Substitutions in an antibody Fv that faces UPF0310 protein ACPL_6756

The target is UPF0310 protein ACPL_6756, from Actinomycetota.

Target sequence: MKHWLGVVCRDHVRRGVERGIAQLGHGKRAGLARLAAGDGFVYYSPRTSLRDGAPLRAFTALGVVADGEIWQADEGDFQPWRRRIDYLPEVSETPIASLALAFTAQPGWGMQLRRGLVQLSEADFGRIRAAMLAVG

Starting antibody, heavy and light variable domains: VH: QVQLQESGPGLVQPSQSLSITCTVSGFPFRGDNAHWVRQSPGKGLEWLGVILGWGIKEYNAAFISRLSISKDNSKSQVFFKMNSLQTNDTAIYFCVRESNDTDALEYWGQGTLVTVSA VL: DVLMTQTPLSLPVSLGDQASISCRSSQTLLNNDGDNDLEWYLQKPGQSPKLLIYKGSNRASGVPDRFSGSGSGTDFTLKISRVEAADLGVYYCFQDGHTPLTFGGGTKLEIK

Structure prediction before any mutation:
Amino acid sequence: MKHWLGVVCRDHVRRGVERGIAQLGHGKRAGLARLAAGDGFVYYSPRTSLRDGAPLRAFTALGVVADGEIWQADEGDFQPWRRRIDYLPEVSETPIASLALAFTAQPGWGMQLRRGLVQLSEADFGRIRAAMLAVG
Amino acid sequence: QVQLQESGPGLVQPSQSLSITCTVSGFPFRGDNAHWVRQSPGKGLEWLGVILGWGIKEYNAAFISRLSISKDNSKSQVFFKMNSLQTNDTAIYFCVRESNDTDALEYWGQGTLVTVSA
Amino acid sequence: DVLMTQTPLSLPVSLGDQASISCRSSQTLLNNDGDNDLEWYLQKPGQSPKLLIYKGSNRASGVPDRFSGSGSGTDFTLKISRVEAADLGVYYCFQDGHTPLTFGGGTKLEIK
Repeated sequence: MKHWLGVVCRDHVRRGVERGIAQLGHGKRAGLARLAAGDGFVYYSPRTSLRDGAPLRAFTALGVVADGEIWQADEGDFQPWRRRIDYLPEVSETPIASLALAFTAQPGWGMQLRRGLVQLSEADFGRIRAAMLAVG
Repeated sequence: QVQLQESGPGLVQPSQSLSITCTVSGFPFRGDNAHWVRQSPGKGLEWLGVILGWGIKEYNAAFISRLSISKDNSKSQVFFKMNSLQTNDTAIYFCVRESNDTDALEYWGQGTLVTVSA
Repeated sequence: DVLMTQTPLSLPVSLGDQASISCRSSQTLLNNDGDNDLEWYLQKPGQSPKLLIYKGSNRASGVPDRFSGSGSGTDFTLKISRVEAADLGVYYCFQDGHTPLTFGGGTKLEIK
């Protein structure tokens, strides 16, 4: 079982959660093809929206990769690849700065996010999950 | 087809500031990662820094005290500013966009020559 | 900073020859995803660098199969199985796994 961090603005995360899907890399197949059913999945949102949003820098959704294969949707002039995610329904948005992750302790960790999908250690994913599920 | 075009001053005097604008066309500039690279006469290529699509910036430590990168997504433009130029800053300056397909620095502008002469 | 050492600095060939260019990094380029953060570029005179190989061994779109990249970790090789006139220029290796991102010094492929 692997653990994944997807990098997407919060407004796109919210739409994906409503539909039970993940979409990465402007609709590319390659990132989604690396996910397997049962893998852990968390979104990190650097901003509230891409064009006119504000900085957010928080984990915004948490789930498990669902059974089934990736598919290509048809939205007219845009045919993104998608994957089903079983999202946990009630999670706290968790600032990345509030956690002491091994990932963020590495010099230049922000540069690893430029690719939009990062594999996390089980320990780091567990820390993120625990924080997002914490009551109040 | 993605195209990048640098616009800069050409000639700069020592101690002055350099400003270069990179204009991206062919696809909507939605927050792609944009890098700056220069190539000095007689030297190889040097990476200067990057602005990520969502605003985080990383600079080469050798330039961090005098370098600023910014962008305007609504205009599909990336901006490069470097202060306190010296003659050894004479170079061709490129803006470079990452490819979503390869995750590599794939789309390069034609470059703009900046000459710093006393 | 990660030092990228290319050898040779100049590689004279005849058309049709095989060419081999080495790149050695001072730190591992193998990332947590199992990919090598290593690219190869060709720069022809008066042109911008053109991506040939990404992640150590993958050919970019439009790059002929006579180009191949191999190696892992700190030692990488670019091979050209049959050099053509269009292949002449300066080859650069590049790492994008460690900040600052760094280029090799270049290898000039030229006619004997």

Every structure here is computed, and every change in binding reflects how a structure prediction model rates that variant's interface; nothing was measured. Residues are numbered sequentially along each chain, and each trial is compared with the parent, the best design so far.

Problem 1. Light-chain Leu101, in CDR-L3, lies against target Met111. Is the interaction with the target likely to be reinforced by light-chain L101F?

Solution. Yes, it is likely reinforced, by the model's prediction, and L101F joins the parent. Phe101 touches both Met111 and Arg114 of the target. Nearby, heavy-chain Leu52 gains contact with Met111 and heavy-chain Trp54 with Arg114, while heavy-chain Asp103 loses a backbone hydrogen bond to Arg114. The larger aromatic side chain covers more of the target, which may contribute to the gain.

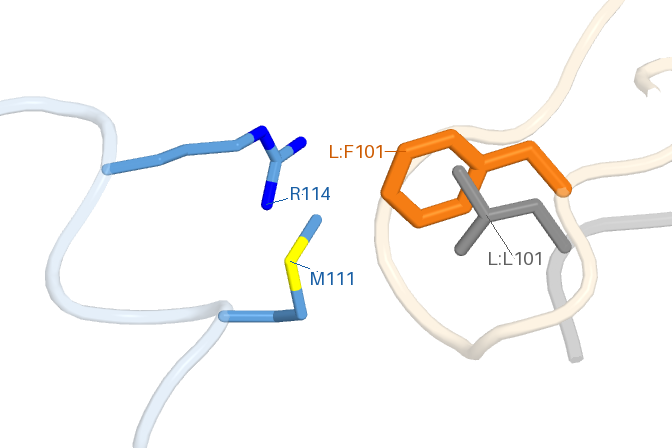
Light-chain L101F beside target Met111 and Arg114, with the old side chain in gray, the new one in orange and the target's residues in blue. In every panel, a dashed line is a polar contact in that particular model; only those that persist from model to model count as bonds in the text.

Problem 2. Heavy-chain Asn33, in CDR-H1, uses its side chain to hydrogen-bond the backbone of target Arg114. Heavy-chain Glu106, in CDR-H3, has no lasting contact with the target. Does heavy-chain N33H + E106D strengthen or weaken the complex with the target?

Solution. It is predicted to strengthen it, and both substitutions are carried forward. His33 keeps the hydrogen bond and also rests against Arg114; Asp106 still makes no lasting contact. There are losses too: light-chain Asp96 gives up its salt bridge with Arg114, and heavy-chain Asn100 its packing against Lys28. The histidine's added contact is a plausible source of the gain, but the trial does not separate the two changes.

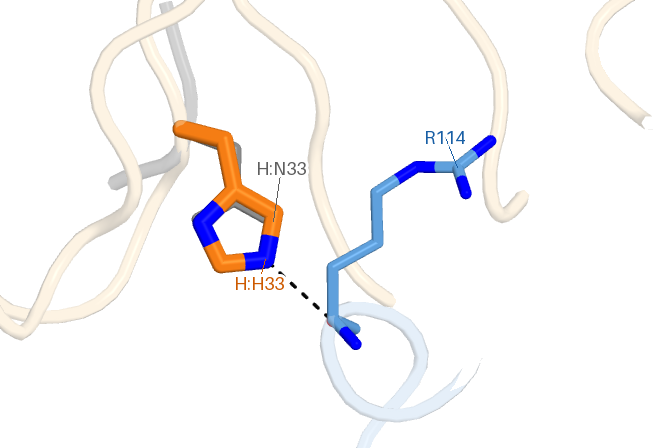
Heavy-chain N33H beside target Arg114.

Problem 3. Heavy-chain Asp32, in CDR-H1, only grazes target His26, whereas heavy-chain Leu52, in CDR-H2, is set against Met111 and Arg114. Suppose heavy-chain D32N + L52R were present. Would this binder become a poorer binder of the target?

Solution. Yes, a much poorer one is predicted, so the parent stays as it was. The model does not place this variant reliably, so its new contacts cannot be read. L52R trades a hydrophobic side chain for a positive charge next to the target's own Arg114, which is probably unfavorable. Since D32N came with it, the harm cannot be assigned to either one.

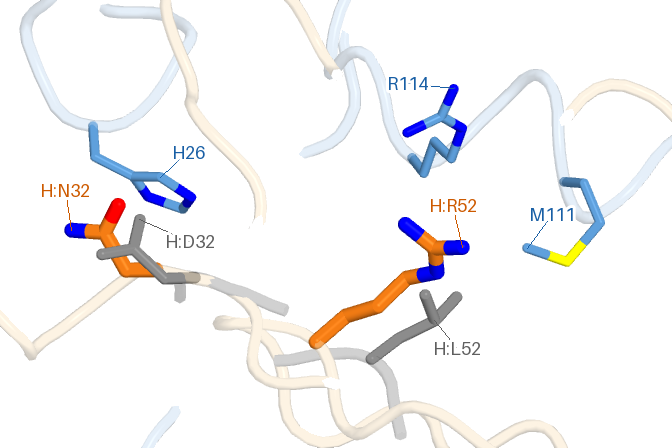
Heavy-chain D32N and L52R beside target His26, Met111 and Arg114.

Problem 4. Heavy-chain Gly53, in CDR-H2, has only slight contact with target Leu50. Light-chain Asn32, in CDR-L1, brushes Gln106 and Gln119. Would you expect heavy-chain G53K + light-chain N32D to help this binder engage the target?

Solution. Yes, it should help, according to the prediction, and the parent takes up both. Lys53 now lies along Leu50, and light-chain Asp32 sits loosely near Arg34. Heavy-chain Ile56 gains contact with Gly110. Around Lys28, heavy-chain Asp103 gains a salt bridge as heavy-chain Asp101 loses one. Lysine offers a side chain where glycine has none, which may explain the new contact with Leu50, but the share of each substitution in the gain is unknown.

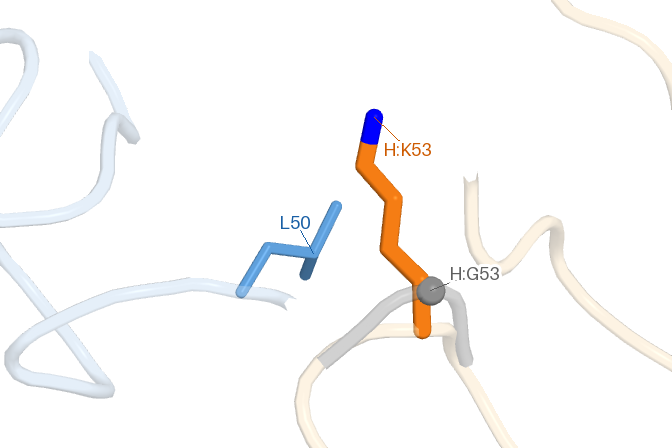
Heavy-chain G53K beside target Leu50.

Problem 5. Heavy-chain Arg30, in CDR-H1, touches target His26 and Leu50 only lightly, and heavy-chain Asp32, in the same loop, has no stable contact in the current parent. Would heavy-chain R30Y + D32Y hurt how this binder sticks to the target?

Solution. No, it should actually help, the model predicts, and both tyrosines enter the parent. Tyr30 settles against Leu50 and Arg51, while Tyr32 still finds no stable partner. Heavy-chain Asp103 gains a salt bridge with Arg115, and its backbone hydrogen bond moves from Arg115 to Arg114. Near Arg51, an uncharged aromatic ring is probably more welcome than another arginine, though the two tyrosines were not tested apart.

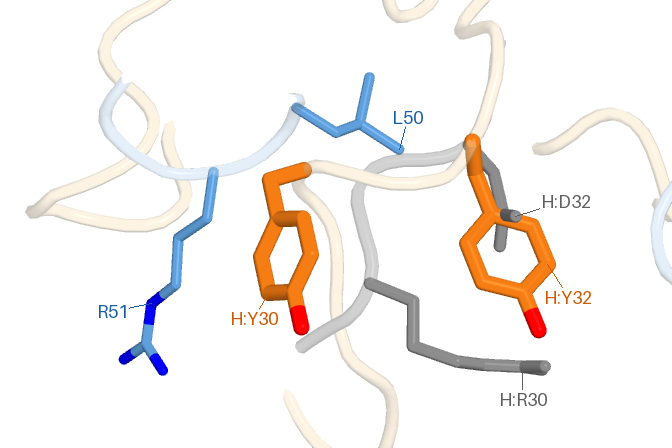
Heavy-chain R30Y and D32Y beside target Leu50 and Arg51, with the old binder laid onto the new pose.

Problem 6. Heavy-chain His33 holds the backbone of target Arg114 through a side-chain hydrogen bond. Would one anticipate the heavy-chain H33W variant to bind the target less well than the parent?

Solution. Yes, the model predicts far weaker binding, and His33 is retained. Trp33 still makes contact with Arg114, but the hydrogen bond is gone. This substitution was made alone, so the predicted loss belongs to it. The likely reason is that the larger side chain's contact does not make up for the missing polar one.

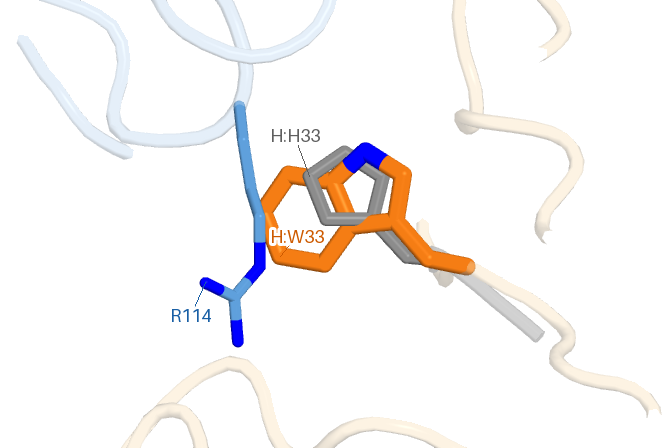
Heavy-chain H33W beside target Arg114.

Problem 7. Heavy-chain Tyr30 lies against target Leu50 and Arg51. Heavy-chain Trp54, in CDR-H2, covers Val7, Pro46 and Leu113. Is the interaction with the target likely to be reinforced by heavy-chain Y30D + W54S?

Solution. No, it is likely undermined, and the predicted loss is large; the parent is unchanged. Asp30 does form a salt bridge with Arg51, but it gives up Leu50. Ser54 reaches only Pro46, although heavy-chain Ile56 picks up Leu113. The new salt bridge apparently does not repay the lost aromatic surface, but the trial cannot say which substitution costs more.

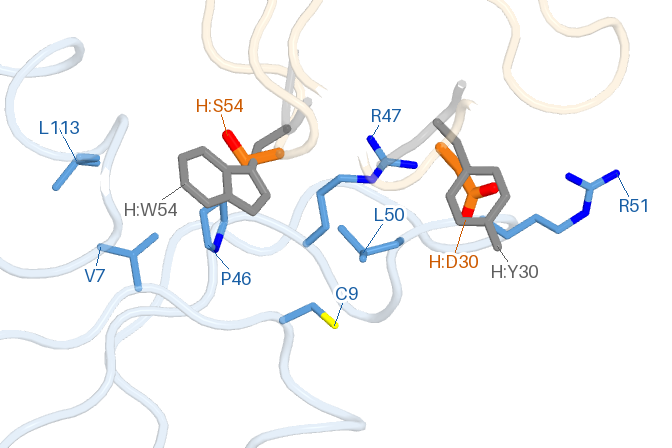
Heavy-chain Y30D and W54S beside target Val7, Cys9, Pro46, Arg47, Leu50, Arg51 and Leu113.

Problem 8. Heavy-chain Ile56, in CDR-H2, rests on target Gly110. Light-chain Asp37, in CDR-L1, forms a salt bridge with Arg115. Does heavy-chain I56T + light-chain D37F strengthen or weaken the complex with the target?

Solution. It is predicted to weaken it, so neither is kept. Thr56 has no firm contact, and Phe37 touches Arg115 without the salt bridge. Heavy-chain Trp54 gains Arg114, and the backbone hydrogen bond of light-chain Asp96 shifts from Arg114 to Arg115. Losing a negative charge opposite an arginine is a likely cost, as is losing the isoleucine's hydrophobic contact; the two effects remain tangled.

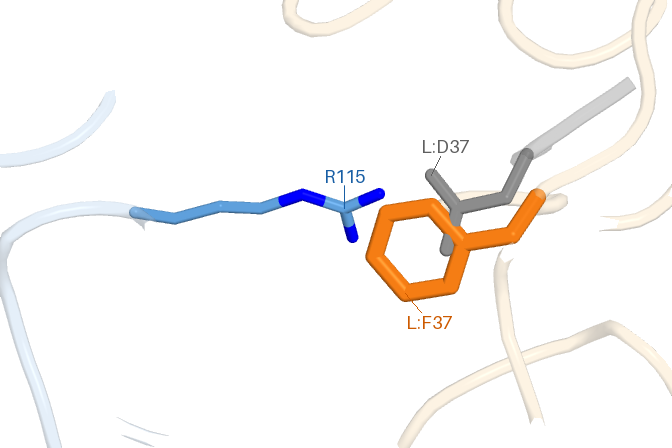
Light-chain D37F beside target Arg115.

Problem 9. Heavy-chain Tyr30 sits on target Leu50 and Arg51. Light-chain Asp96, in CDR-L3, makes salt bridges with Arg114 and Arg115 and a backbone hydrogen bond to Arg114. Suppose heavy-chain Y30F + light-chain D96P were present. Would this binder become a poorer binder of the target?

Solution. No, it is predicted to be about as good as before, and the parent is left alone. Phe30 keeps both of the tyrosine's contacts, which suggests that the aromatic ring matters more there than the hydroxyl group. Pro96 keeps the backbone hydrogen bond but loses both salt bridges. The contacts do not explain why that loss appears to cost so little.

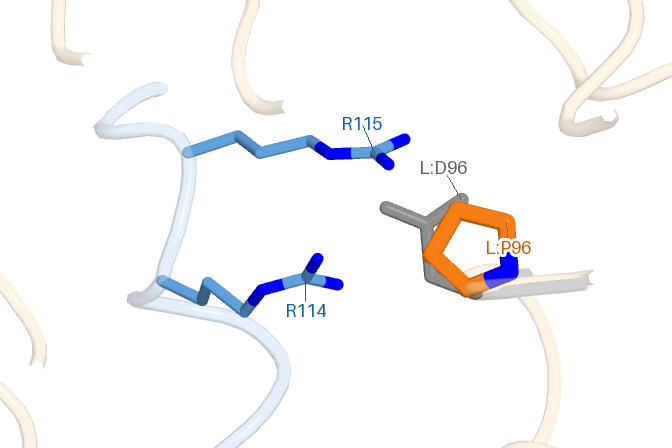
Light-chain D96P beside target Arg114 and Arg115.

Problem 10. Heavy-chain Trp54 lies over target Val7, Pro46 and Leu113. Would you expect heavy-chain W54F to help this binder engage the target?

Solution. No, engagement seems unaffected in the prediction, and the tryptophan stays. Phe54 keeps Val7 and Pro46, gives up Leu113, and reaches Cys9 and Leu50 instead. A second aromatic, hydrophobic side chain probably serves this largely nonpolar patch nearly as well.

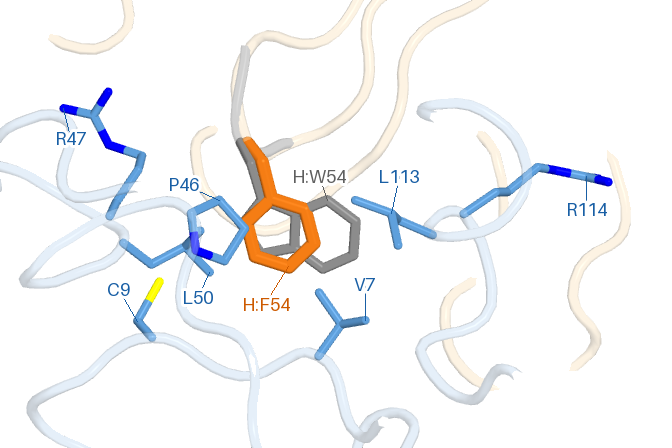
Heavy-chain W54F beside target Val7, Cys9, Pro46, Arg47, Leu50, Leu113 and Arg114.

Problem 11. Two neighbors in CDR-L1 face target Arg34: light-chain Asp32 is only loosely near it, while light-chain Asp33 makes a salt bridge with it. Would light-chain D32L + D33E hurt how this binder sticks to the target?

Solution. No, the model predicts no real effect, and the parent keeps both aspartates. Glu33 preserves the salt bridge and the packing against Arg34, and Leu32 stays as loosely placed as Asp32 was. The negative charge at position 33 survives the change, which may be why so little happens.

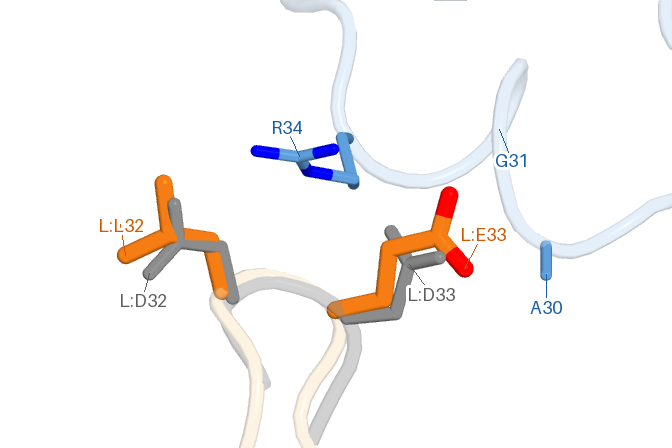
Light-chain D32L and D33E beside target Ala30, Gly31 and Arg34.

Problem 12. Heavy-chain Leu52 packs against target Arg114 in the current parent. Would one anticipate the heavy-chain L52G variant to bind the target less well than the parent?

Solution. Yes, much weaker binding is predicted, and Leu52 remains. Gly52 has no lasting contact with the target. Light-chain Asp96 also loses its packing against Arg114 and its backbone hydrogen bond there, while heavy-chain Asn100 gains a hydrogen bond to His26. With only one substitution made, the predicted loss can be traced to it, probably because glycine has no side chain to fill the leucine's place.

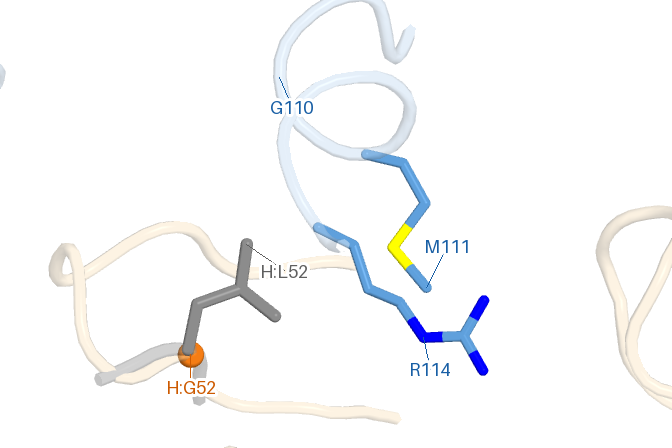
Heavy-chain L52G beside target Gly110, Met111 and Arg114.

Problem 13. Light-chain Asp32 hovers near target Arg34 without a firm contact. Is the interaction with the target likely to be reinforced by light-chain D32E?

Solution. No, the prediction leaves it about as it was, and the aspartate stays. Glu32 does form a salt bridge with Arg34 in the model. Light-chain Asp33 already pairs with that arginine, so a second negative charge may add little.

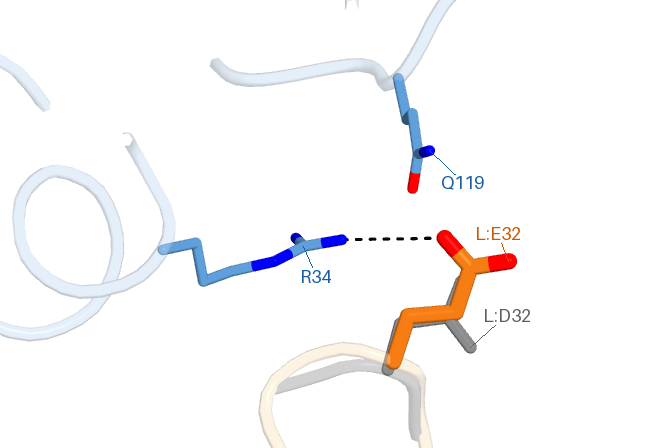
Light-chain D32E beside target Arg34 and Gln119.

Problem 14. Light-chain Asn31, in CDR-L1, grazes target Arg115, and light-chain Phe101, in CDR-L3, covers Met111 and Arg114. Does light-chain N31G + F101G strengthen or weaken the complex with the target?

Solution. It is predicted to do neither, and the parent stands. Both glycines lack firm contact, and light-chain Asp33 loses its salt bridge with Arg34. In exchange, heavy-chain Trp47 reaches Met111, heavy-chain Ile56 reaches Pro46 and heavy-chain Glu58 reaches Gly108. These replacement contacts may offset the losses.

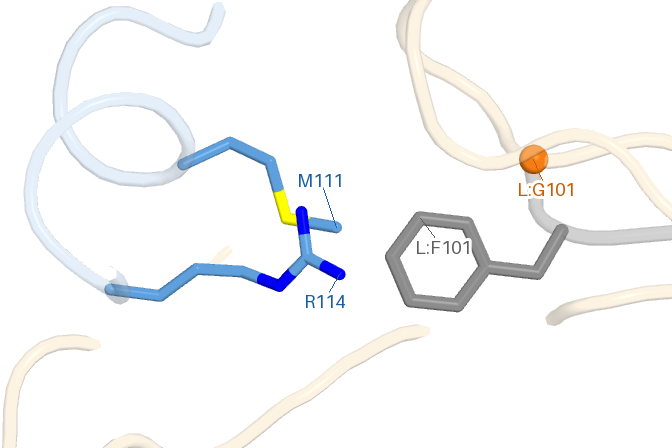
Light-chain F101G beside target Met111 and Arg114.

The best design overall is the parent as it stood after trial 5. It carries heavy-chain R30Y, D32Y, N33H, G53K and E106D with light-chain N32D and L101F, and it is predicted to bind far better than the starting antibody.

Final antibody, heavy and light variable domains: VH: QVQLQESGPGLVQPSQSLSITCTVSGFPFYGYHAHWVRQSPGKGLEWLGVILKWGIKEYNAAFISRLSISKDNSKSQVFFKMNSLQTNDTAIYFCVRESNDTDALDYWGQGTLVTVSA VL: DVLMTQTPLSLPVSLGDQASISCRSSQTLLNDDGDNDLEWYLQKPGQSPKLLIYKGSNRASGVPDRFSGSGSGTDFTLKISRVEAADLGVYYCFQDGHTPFTFGGGTKLEIK

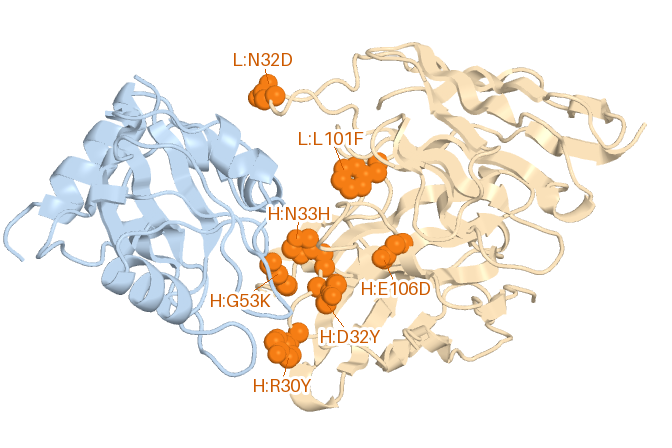
The whole final complex, with the target in pale blue, the binder in pale orange and the side chains that differ from the start as orange spheres.

What does this target want from a binder? The predictions favor a heavy chain that carries most of the nonpolar contact. Position 52 needs a hydrophobic side chain such as leucine against Arg114: glycine, tested by itself, is predicted to be very costly there, and arginine did badly in a pair. Position 54 wants a broad aromatic, tryptophan or phenylalanine, over Val7 and Pro46; serine fared badly, though alongside another change. Position 30 appears to suit tyrosine or phenylalanine against Leu50 and Arg51, though it was only ever varied in pairs. Position 33 favors histidine, which hydrogen-bonds the backbone of Arg114, and tryptophan should be avoided. Lysine at 53 and isoleucine at 56 look useful, but neither was tested alone.

The target's positive charges, Lys28, Arg34, Arg114 and Arg115, call for acidic partners. Heavy-chain Glu98 and Asp103 and light-chain Asp33 and Asp37 fill that role; the first two were never varied, glutamate also seems to serve at light-chain 33, and losing the charge at 37 coincided with a predicted loss of binding. Not every charge counts equally, since light-chain 96 tolerates proline and light-chain 32 accepts aspartate, glutamate or leucine, with some of these seen only in pairs. At light-chain 101, phenylalanine is predicted to improve on leucine, yet glycine paired with N31G holds level, so that contact looks helpful rather than essential.